# Side-chain changes in a minibinder against a Meyerozyma COQ10 START domain protein

Target, the coenzyme Q-binding protein COQ10 START domain-containing protein from Meyerozyma: MQDAVGGLNLLLYKYTVCHNSTNMTKISTSIIIDAPPSKVKEVFLDFKSYPSWNSFVTSIKGDSQEVGSILNVEITPPGKSKQQFKPKIVENSDTKFAWVGSLGSEYIFKGHHQYEFISVENGTKTKLVQSEDFSGILSSPLLYLVKASTLKGFENSNEDLKKKVESS

Starting binder, 66 residues: SEAEWEAFVDEHMNDDPDLYIDAEEGRDLAESLKNFGFEPEVIRAVLRVIFRKYGGMDVDEWLRSQ

Computed backbone of the complex, before any changes:
């Protein structure tokens, strides 16, 4: 059974990564949501609700949403086992939310994950940009292992948030 | 195979000439990789490359102690 991160076909994974030649250490996605940024961010920050609507970010737990707070996050990439990590919130403004997670230490593997809530159509819609910058000595080899499933997970989460926001 | 994963990790890993990884940091890294869902084969490959390049102890000895 190949349900863990290391079960990916290495050759197929290398083809996927090699065709993205402009930034090997970054993943970025976007989606247009038919609601103002403040409504999108309100739903985004309701962490307790995530298990009920988000297929990729299946759990977010934490006592605070302030900068410096540590969260306990569970993701479930499509077709994979759940993955857990404890990121620290580094930004939470009207237009941006970001956290930093690491495996081992930031010098080994660091992911800087960002959500940007861009006002479009005179504030009636939001362009959500979800991105992550990876750094550390293992950023390239580990990203090769997880990039495809993580990218698809980001896309699924964007669509789930859109649906949640637009149905409420 | 584990050897194929080792070669892959070694080939694509960035370098940090000031980095040093002791046994405790190796345990923390292994636990982080496990909690993130990496297969044991991949975890062992990563640890072998890391300790070989940045560690102060034999990775096989460390693995036996776990």
């Amino acid at each position: 059974m190949q349900d863990a991160v290391g079960g990916l076909n290495l050759l197929l994974y290398k083809y996927t990564v090699c065709h993205n030649s402009t930034n090997m250490t970054k993943i970025s996605t976007s989606i247009i949501i038919d609601a103002p940024p403040s409504k999108v961010k309100e739903v985004f920050l309701d962490f307790k609700s995530y298990p009920s609507w988000n297929s990729f970010v299946t759990s977010i737990k934490g006592d605070s949403q302030e900068v410096g707070s540590i969260l306990n996050v569970e993701i479930t990439p499509p077709g994979k086992s759940k993955q857990q990590f404890k990121p620290k919130i580094v930004e939470n403004s009207d237009t941006k939310f970001a956290w930093v997670g690491s495996l081992g230490s930031e010098y080994i593997f660091k992911g800087h994950h960002q959500y940007e809530f861009i006002s479009v159509e005179n504030g009636t819609k939001t362009k959500l940009v979800q991105s992550e910058d990876f750094s550390g000595i293992l950023s390239s080899p580990l990203l090769y292992l997880v990039k495809a499933s993580t990218l698809k997970g980001f896309e699924n989460s964007n669509e789930d948030l859109k649906k949640k926001v637009e149905s409420s | 195979s584990e050897a194929e994963w080792e070669a892959f990790v070694d080939e694509h890993m960035n370098d940090d000439p000031d980095l040093y990884i002791d046994a405790e940091e190796g345990r923390d890294l292994a636990e982080s990789l496990k909690n993130f869902g990496f297969e044991p084969e991949v975890i062992r490959a990563v640890l072998r490359v890391i300790f070989r390049k940045y560690g102060g102890m034999d990775v096989d000895e460390w693995l036996r102690s776990q």

The site was largely hydrophobic, spanning target loop residues Leu103, Ile108 and Ile137 and helical residues Leu10, Leu138, Pro141, Leu142 and Leu145. The binder met it with three helices and their connecting loops.

All structures and effects on binding were computed predictions, not measurements. Each mutant was made from the template, the best design so far, and compared with it. Residues belong to the binder unless marked as the target's.

## Histidine 12 to phenylalanine, leucine 33 to phenylalanine

His12 in helix 1 rested on target Pro141, while Leu33 in helix 2 grazed target Leu103 and Leu142. The mutant ranked lower and could not be placed reliably. A ring at 33 may have crowded the interface, though either change could have been responsible.

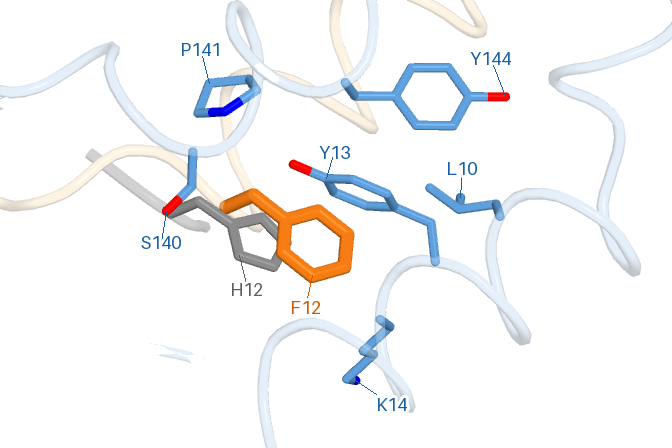
Histidine 12 (gray) to phenylalanine (orange), with target residues including Pro141 and Tyr144 in blue. Only one of the repeated predictions is pictured each time, with dashes for its possible hydrogen bonds; the discussion ignores those that don't recur across predictions.

## Aspartate 15 to histidine, glutamate 39 to aspartate

Of these loop residues, Asp15 brushed target Ile137 and Glu39 had no lasting partner. The predicted effect was neutral, and the template stayed. Contacts at both positions were unchanged, suggesting that neither contributed much here.

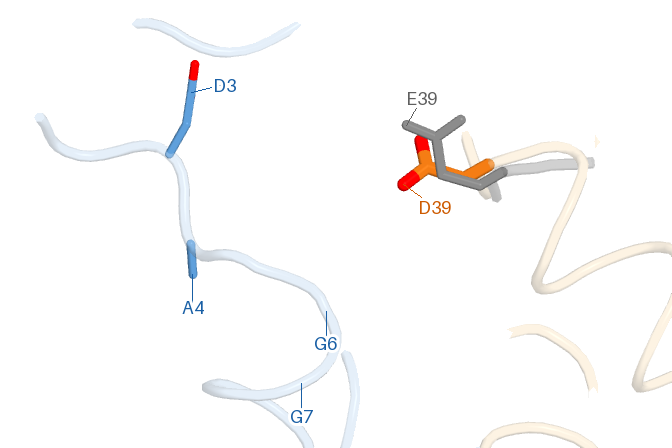
Glutamate 39 to aspartate, with target Asp3 and Ala4.

## Tryptophan 5 to glutamate, phenylalanine 36 to leucine

Tryptophan in helix 1 lay against target Leu10 and Leu145, and Phe36 in helix 2 against target Gln83 and Leu103. The calculation disfavored the pair and found no dependable arrangement. Putting a charge between two leucines was a plausible cause.

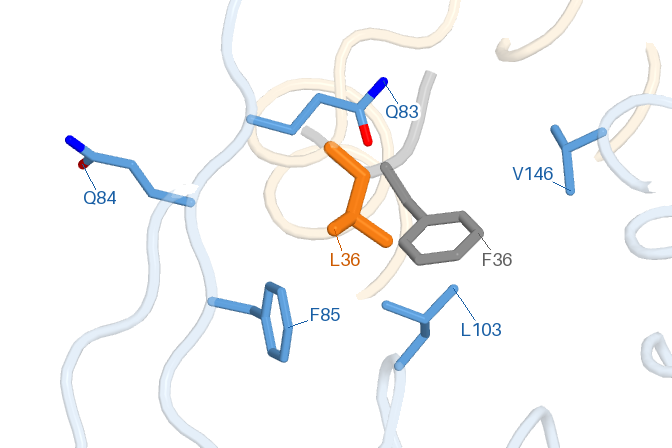
Phenylalanine 36 to leucine, with target Gln83, Phe85 and Leu103.

## Aspartate 16 to asparagine, valine 46 to leucine

Loop residue Asp16 skimmed target Tyr107 and Ile137, and Val46 in helix 3 touched target Leu138. This mutant scored level with the template and was dropped. Asn16 remained marginal, while the longer Leu46 also reached target Leu142, apparently to little benefit.

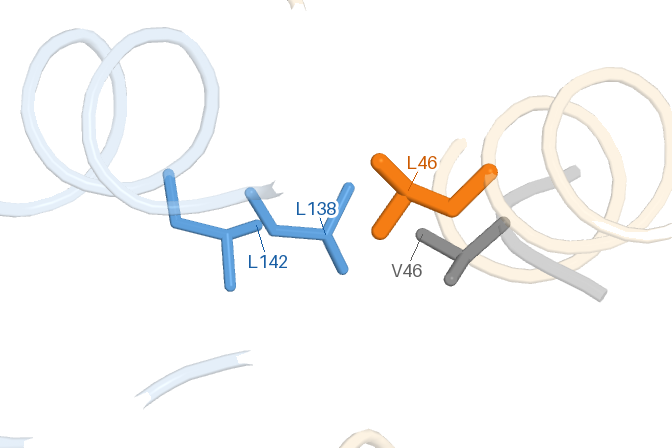
Valine 46 to leucine, with target Leu138 and Leu142.

## Leucine 29 to phenylalanine, phenylalanine 36 to tyrosine

In helix 2, Leu29 met target Gly104 and Ile108, and Phe36 met target Gln83 and Leu103. The mutant scored below the template.

Phe29 added target Leu103 and Leu138, but Tyr36 lost target Leu103 and Val46 lost target Leu138. Hydrogen bonds from Ser32 to target Gly104 and Asn35 to target Gln84 also disappeared. The extra bulk may have displaced helix 2.

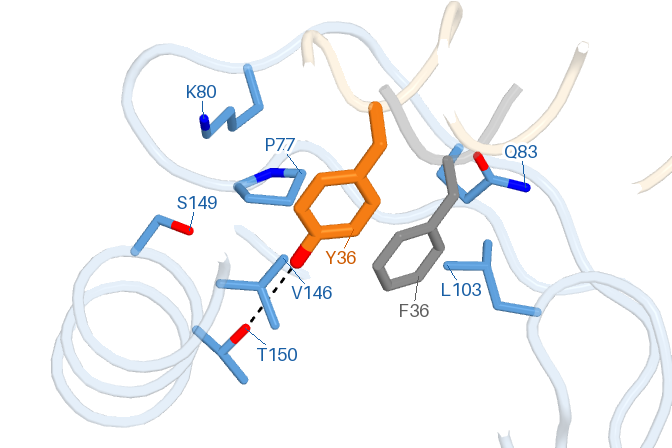
Phenylalanine 36 to tyrosine, with target Gln83, Leu103 and Val146.

## Valine 9 to leucine, glutamate 39 to aspartate

Val9 in helix 1 just reached target Leu138 and Pro141, while Glu39 lacked a steady contact. The ranking hardly moved, so neither change was kept. Leu9 settled on target Pro141, a gain perhaps offset as Phe38 left target Leu145 and Val46 left target Leu138.

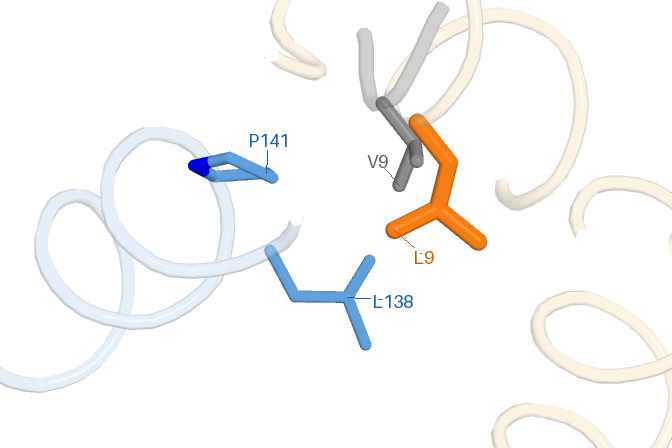
Valine 9 to leucine, with target Leu138 and Pro141.

## Leucine 29 to glycine, phenylalanine 36 to methionine

Leu29 and Phe36 joined helix 2 to target Gln83, Leu103, Gly104 and Ile108. The predicted effect was strongly negative, and no reliable complex emerged. Glycine removes the side chain and destabilizes helices, a likely cost, although losing the ring at 36 may have contributed.

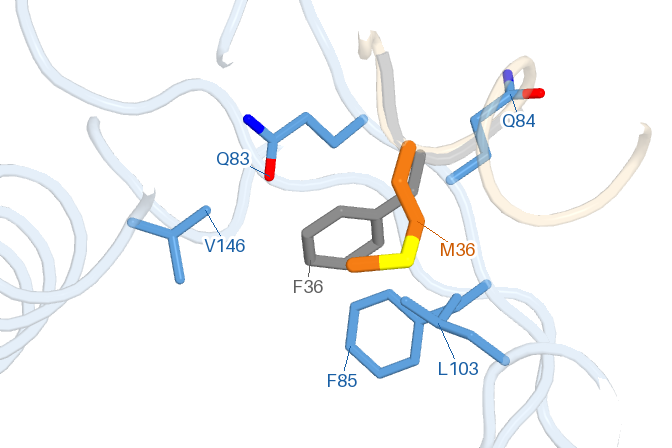
Phenylalanine 36 to methionine, overlaid on the template's pose, with target Gln83 and Leu103.

## Leucine 33 to valine, asparagine 35 to phenylalanine

Leu33 lightly touched target Leu103 and Leu142, and Asn35, also in helix 2, shared a backbone hydrogen bond with target Gln84. The mutant ranked lower.

Val33 only grazed target Leu103, while Phe35 lay along target Gln84, Phe85 and Lys86. Elsewhere, Asn14 lost its hydrogen bonds to target Gly136 and Ser139 and its packing against target Ile137, suggesting that the binder had shifted.

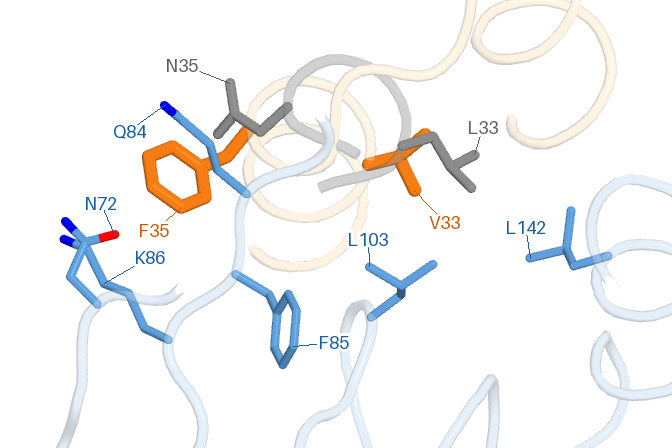
Asparagine 35 to phenylalanine and leucine 33 to valine, with target Gln84, Lys86 and Leu103.

## Phenylalanine 36 to leucine, isoleucine 50 to valine

Phe36 contacted target Gln83 and Leu103, and Ile50 in helix 3 contacted target Ile137 and Leu138. The two designs ranked about equally, and the template was retained.

Both smaller residues kept their partners, and the Leu36 backbone hydrogen-bonded to target Gln83. Leu19, Leu29 and Leu33 gained packing, while Leu29 and Ser32 lost their hold on target Gly104. Leucine thus seemed adequate at 36, pointing to tryptophan 5 to glutamate as the earlier liability.

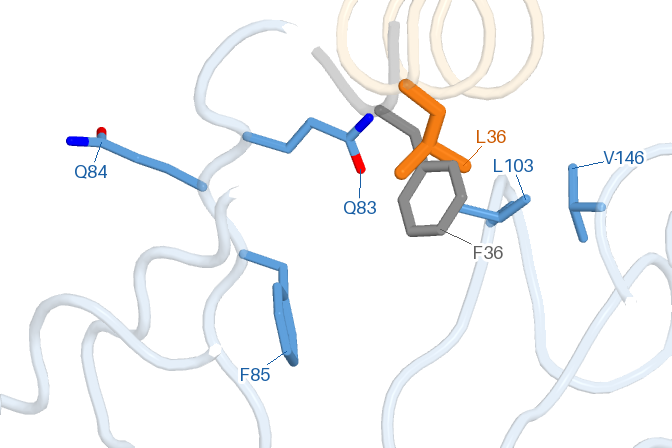
Phenylalanine 36 to leucine, with target Gln83, Gln84 and Leu103.

## Isoleucine 21 to tyrosine, serine 32 to leucine

Loop residue Ile21 leaned on target Ile108. Ser32 in helix 2 touched target Leu103 and hydrogen-bonded to the backbone of target Gly104. The calculation strongly disfavored this mutant, leaving its placement uncertain. A leucine side chain cannot form hydrogen bonds, and either larger residue may have crowded the target loop.

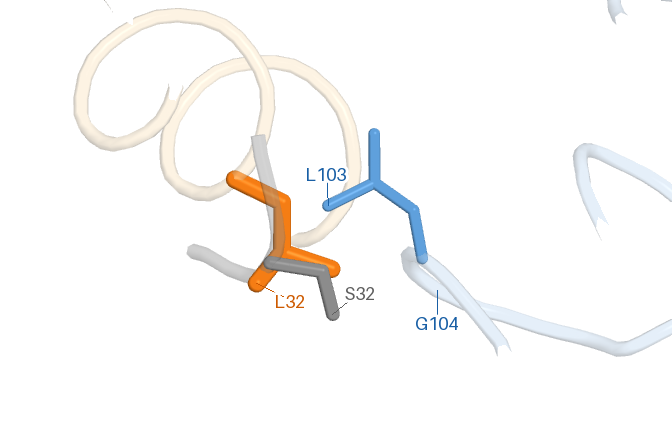
Serine 32 to leucine, with target Leu103 and Gly104.

## Histidine 12 to arginine, isoleucine 50 to valine

His12 sat on target Pro141, and Ile50 on target Ile137 and Leu138. The mutant ranked higher and became the template.

Both positions kept their partners, while Trp5 gained target Leu11 and Tyr15, and Phe8 gained target Leu145. Flexible, helix-friendly arginine may have seated helix 1 better. Val50 had appeared in a neutral pair, but neither change was tested alone.

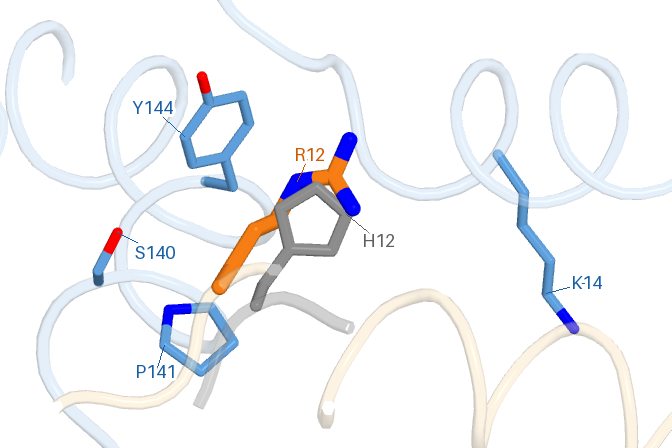
Histidine 12 to arginine, with target Pro141 and Tyr144.

## Leucine 33 to histidine, glutamate 39 to proline

Leu33 still skimmed target Leu103 and Leu142. In this template, Glu39 formed a salt bridge with target Lys14 and a backbone hydrogen bond to target Tyr15. The mutant scored far below the template, with no trustworthy placement. A polar ring among leucines, the lost charge or proline's rigid backbone could each have been the cause.

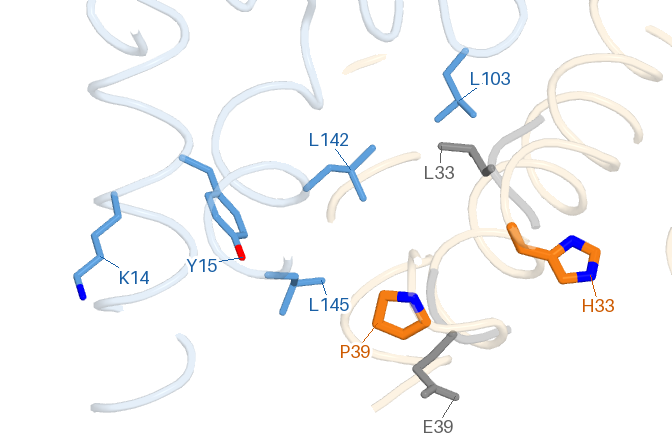
Glutamate 39 to proline and leucine 33 to histidine, with target Lys14, Tyr15 and Leu142.

## Serine 32 to aspartate, valine 42 to phenylalanine

Ser32 engaged target Leu103 and Gly104, while Val42 in helix 3 touched target Tyr15. The calculation favored the pair, and both were carried forward.

Asp32 preserved serine's contacts, including the hydrogen bond, and Phe42 reached target Ala4, Leu142 and Leu145, plausibly filling a hydrophobic gap. Leu29 gained target Leu103, although Trp5 released target Leu11 and Tyr15, and Phe36 lost a backbone hydrogen bond to target Gln83.

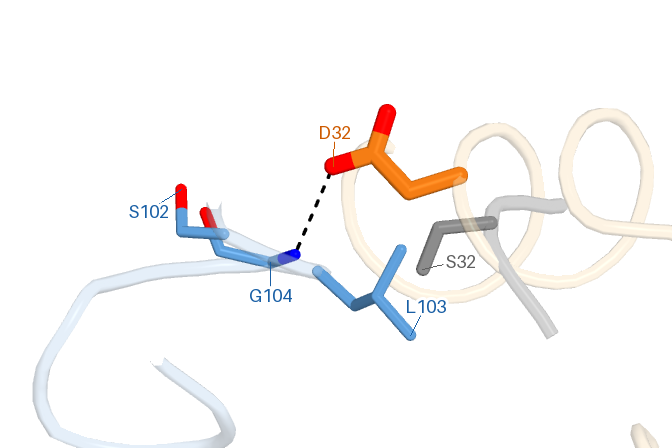
Serine 32 to aspartate, with target Ser102, Leu103 and Gly104.

## Aspartate 16 to isoleucine, leucine 19 to phenylalanine

In the first loop, Asp16 brushed target Tyr107 and Ile137, and Leu19 rested on the latter. The predicted effect was negative. Both new residues packed against those two, and Phe19 also reached target Ile108, which Ile21 lost. The ring may have displaced a better-fitting neighbor.

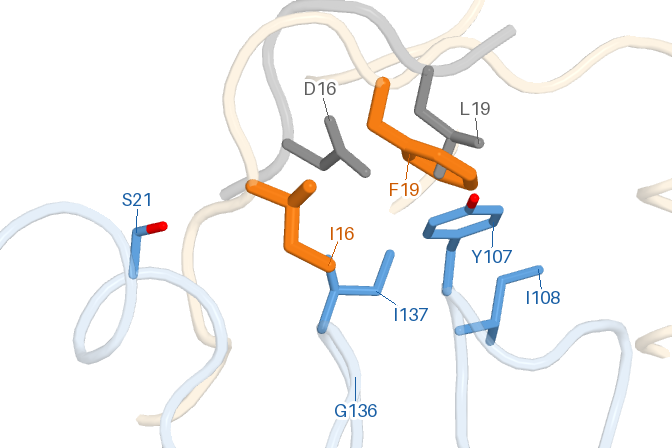
Leucine 19 to phenylalanine and aspartate 16 to isoleucine, with target Tyr107, Ile108 and Ile137.

## Valine 46 to threonine, aspartate 58 to threonine

Val46 touched target Leu138, while loop residue Asp58 had no regular partner. The mutant scored about the same and was set aside. Thr46 kept the contact, probably because threonine resembles valine in shape, and Thr58 stayed free of the target.

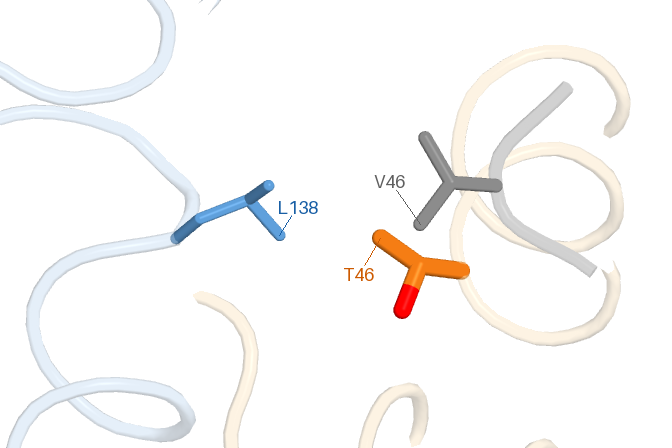
Valine 46 to threonine, with target Leu138.

## Glutamate 24 to glutamine, phenylalanine 51 to leucine

Neither Glu24 in helix 2 nor Phe51 in helix 3 consistently touched the target. The mutant scored above the template and replaced it. The new residues also lay off the interface, so contacts did not explain the gain.

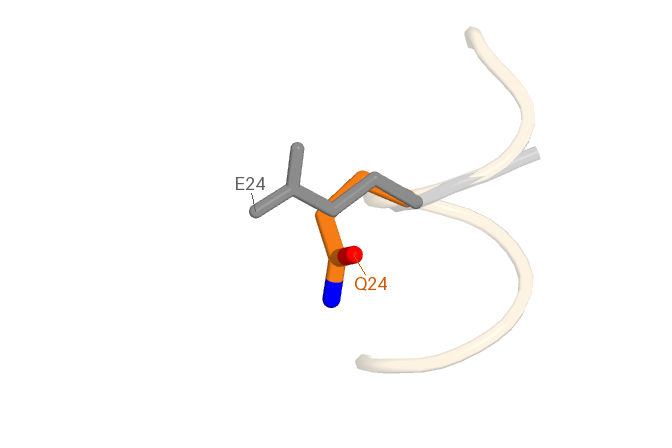
Glutamate 24 to glutamine, with no target residue near enough to draw.

## Glutamate 4 to aspartate, aspartate 28 to asparagine

Glu4 in helix 1 made no stable contact, and Asp28 in helix 2 grazed target Gly104. The predicted effect was negligible, and the template stood. Contacts at both positions were unaltered, consistent with mild changes at the periphery.

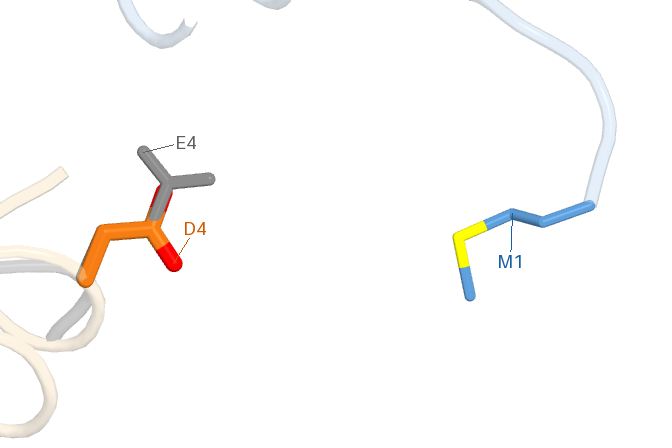
Glutamate 4 to aspartate, with target Met1.

## The final design and the target's preferences

The best design carried Arg12, Gln24, Asp32, Phe42, Val50 and Leu51. It ranked far higher than the start, with a confidently predicted interface.

Final sequence: SEAEWEAFVDERMNDDPDLYIDAQEGRDLAEDLKNFGFEPEFIRAVLRVVLRKYGGMDVDEWLRSQ

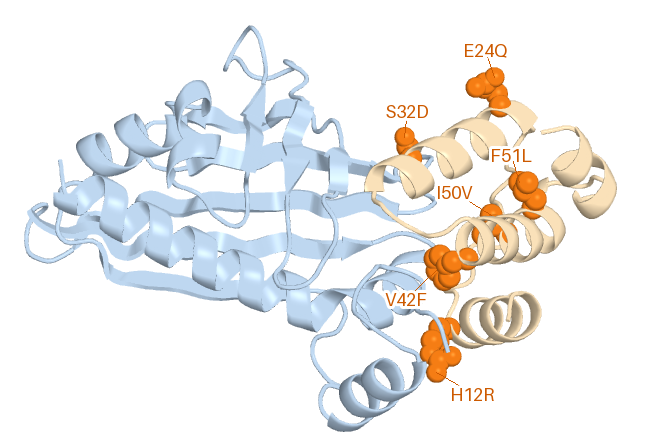
The final complex, with the target pale blue, the binder pale orange and changed side chains as orange spheres.

The predictions favored broad hydrophobic coverage. Aromatic Trp5, Phe8 and Phe42, together with Arg12, covered the target helix from Pro141 to Leu145. Met13, Leu19, Val46, Val50 and Tyr54 surrounded target Ile137 and Leu138, while Ile21, Leu29 and Phe36 covered target Leu103 and Ile108. Leucine at 36 and leucine or threonine at 46 were tolerated.

They also favored keeping hydrogen bonds to the target's backbone: Asn14 to target Gly136 and Ile137, a small polar residue at 32 to target Gly104, and Asn35 to target Gln84.

The changes to avoid, each disfavored only as part of a pair, were glutamate at 5, phenylalanine at 12 or 35, bulkier hydrophobic residues at 16, 19, 21 or 32, replacement of Leu29 or Leu33, tyrosine or methionine at 36, and proline at 39. Added packing did not improve predicted binding when it cost the hydrogen bonds made by positions 14, 32 or 35.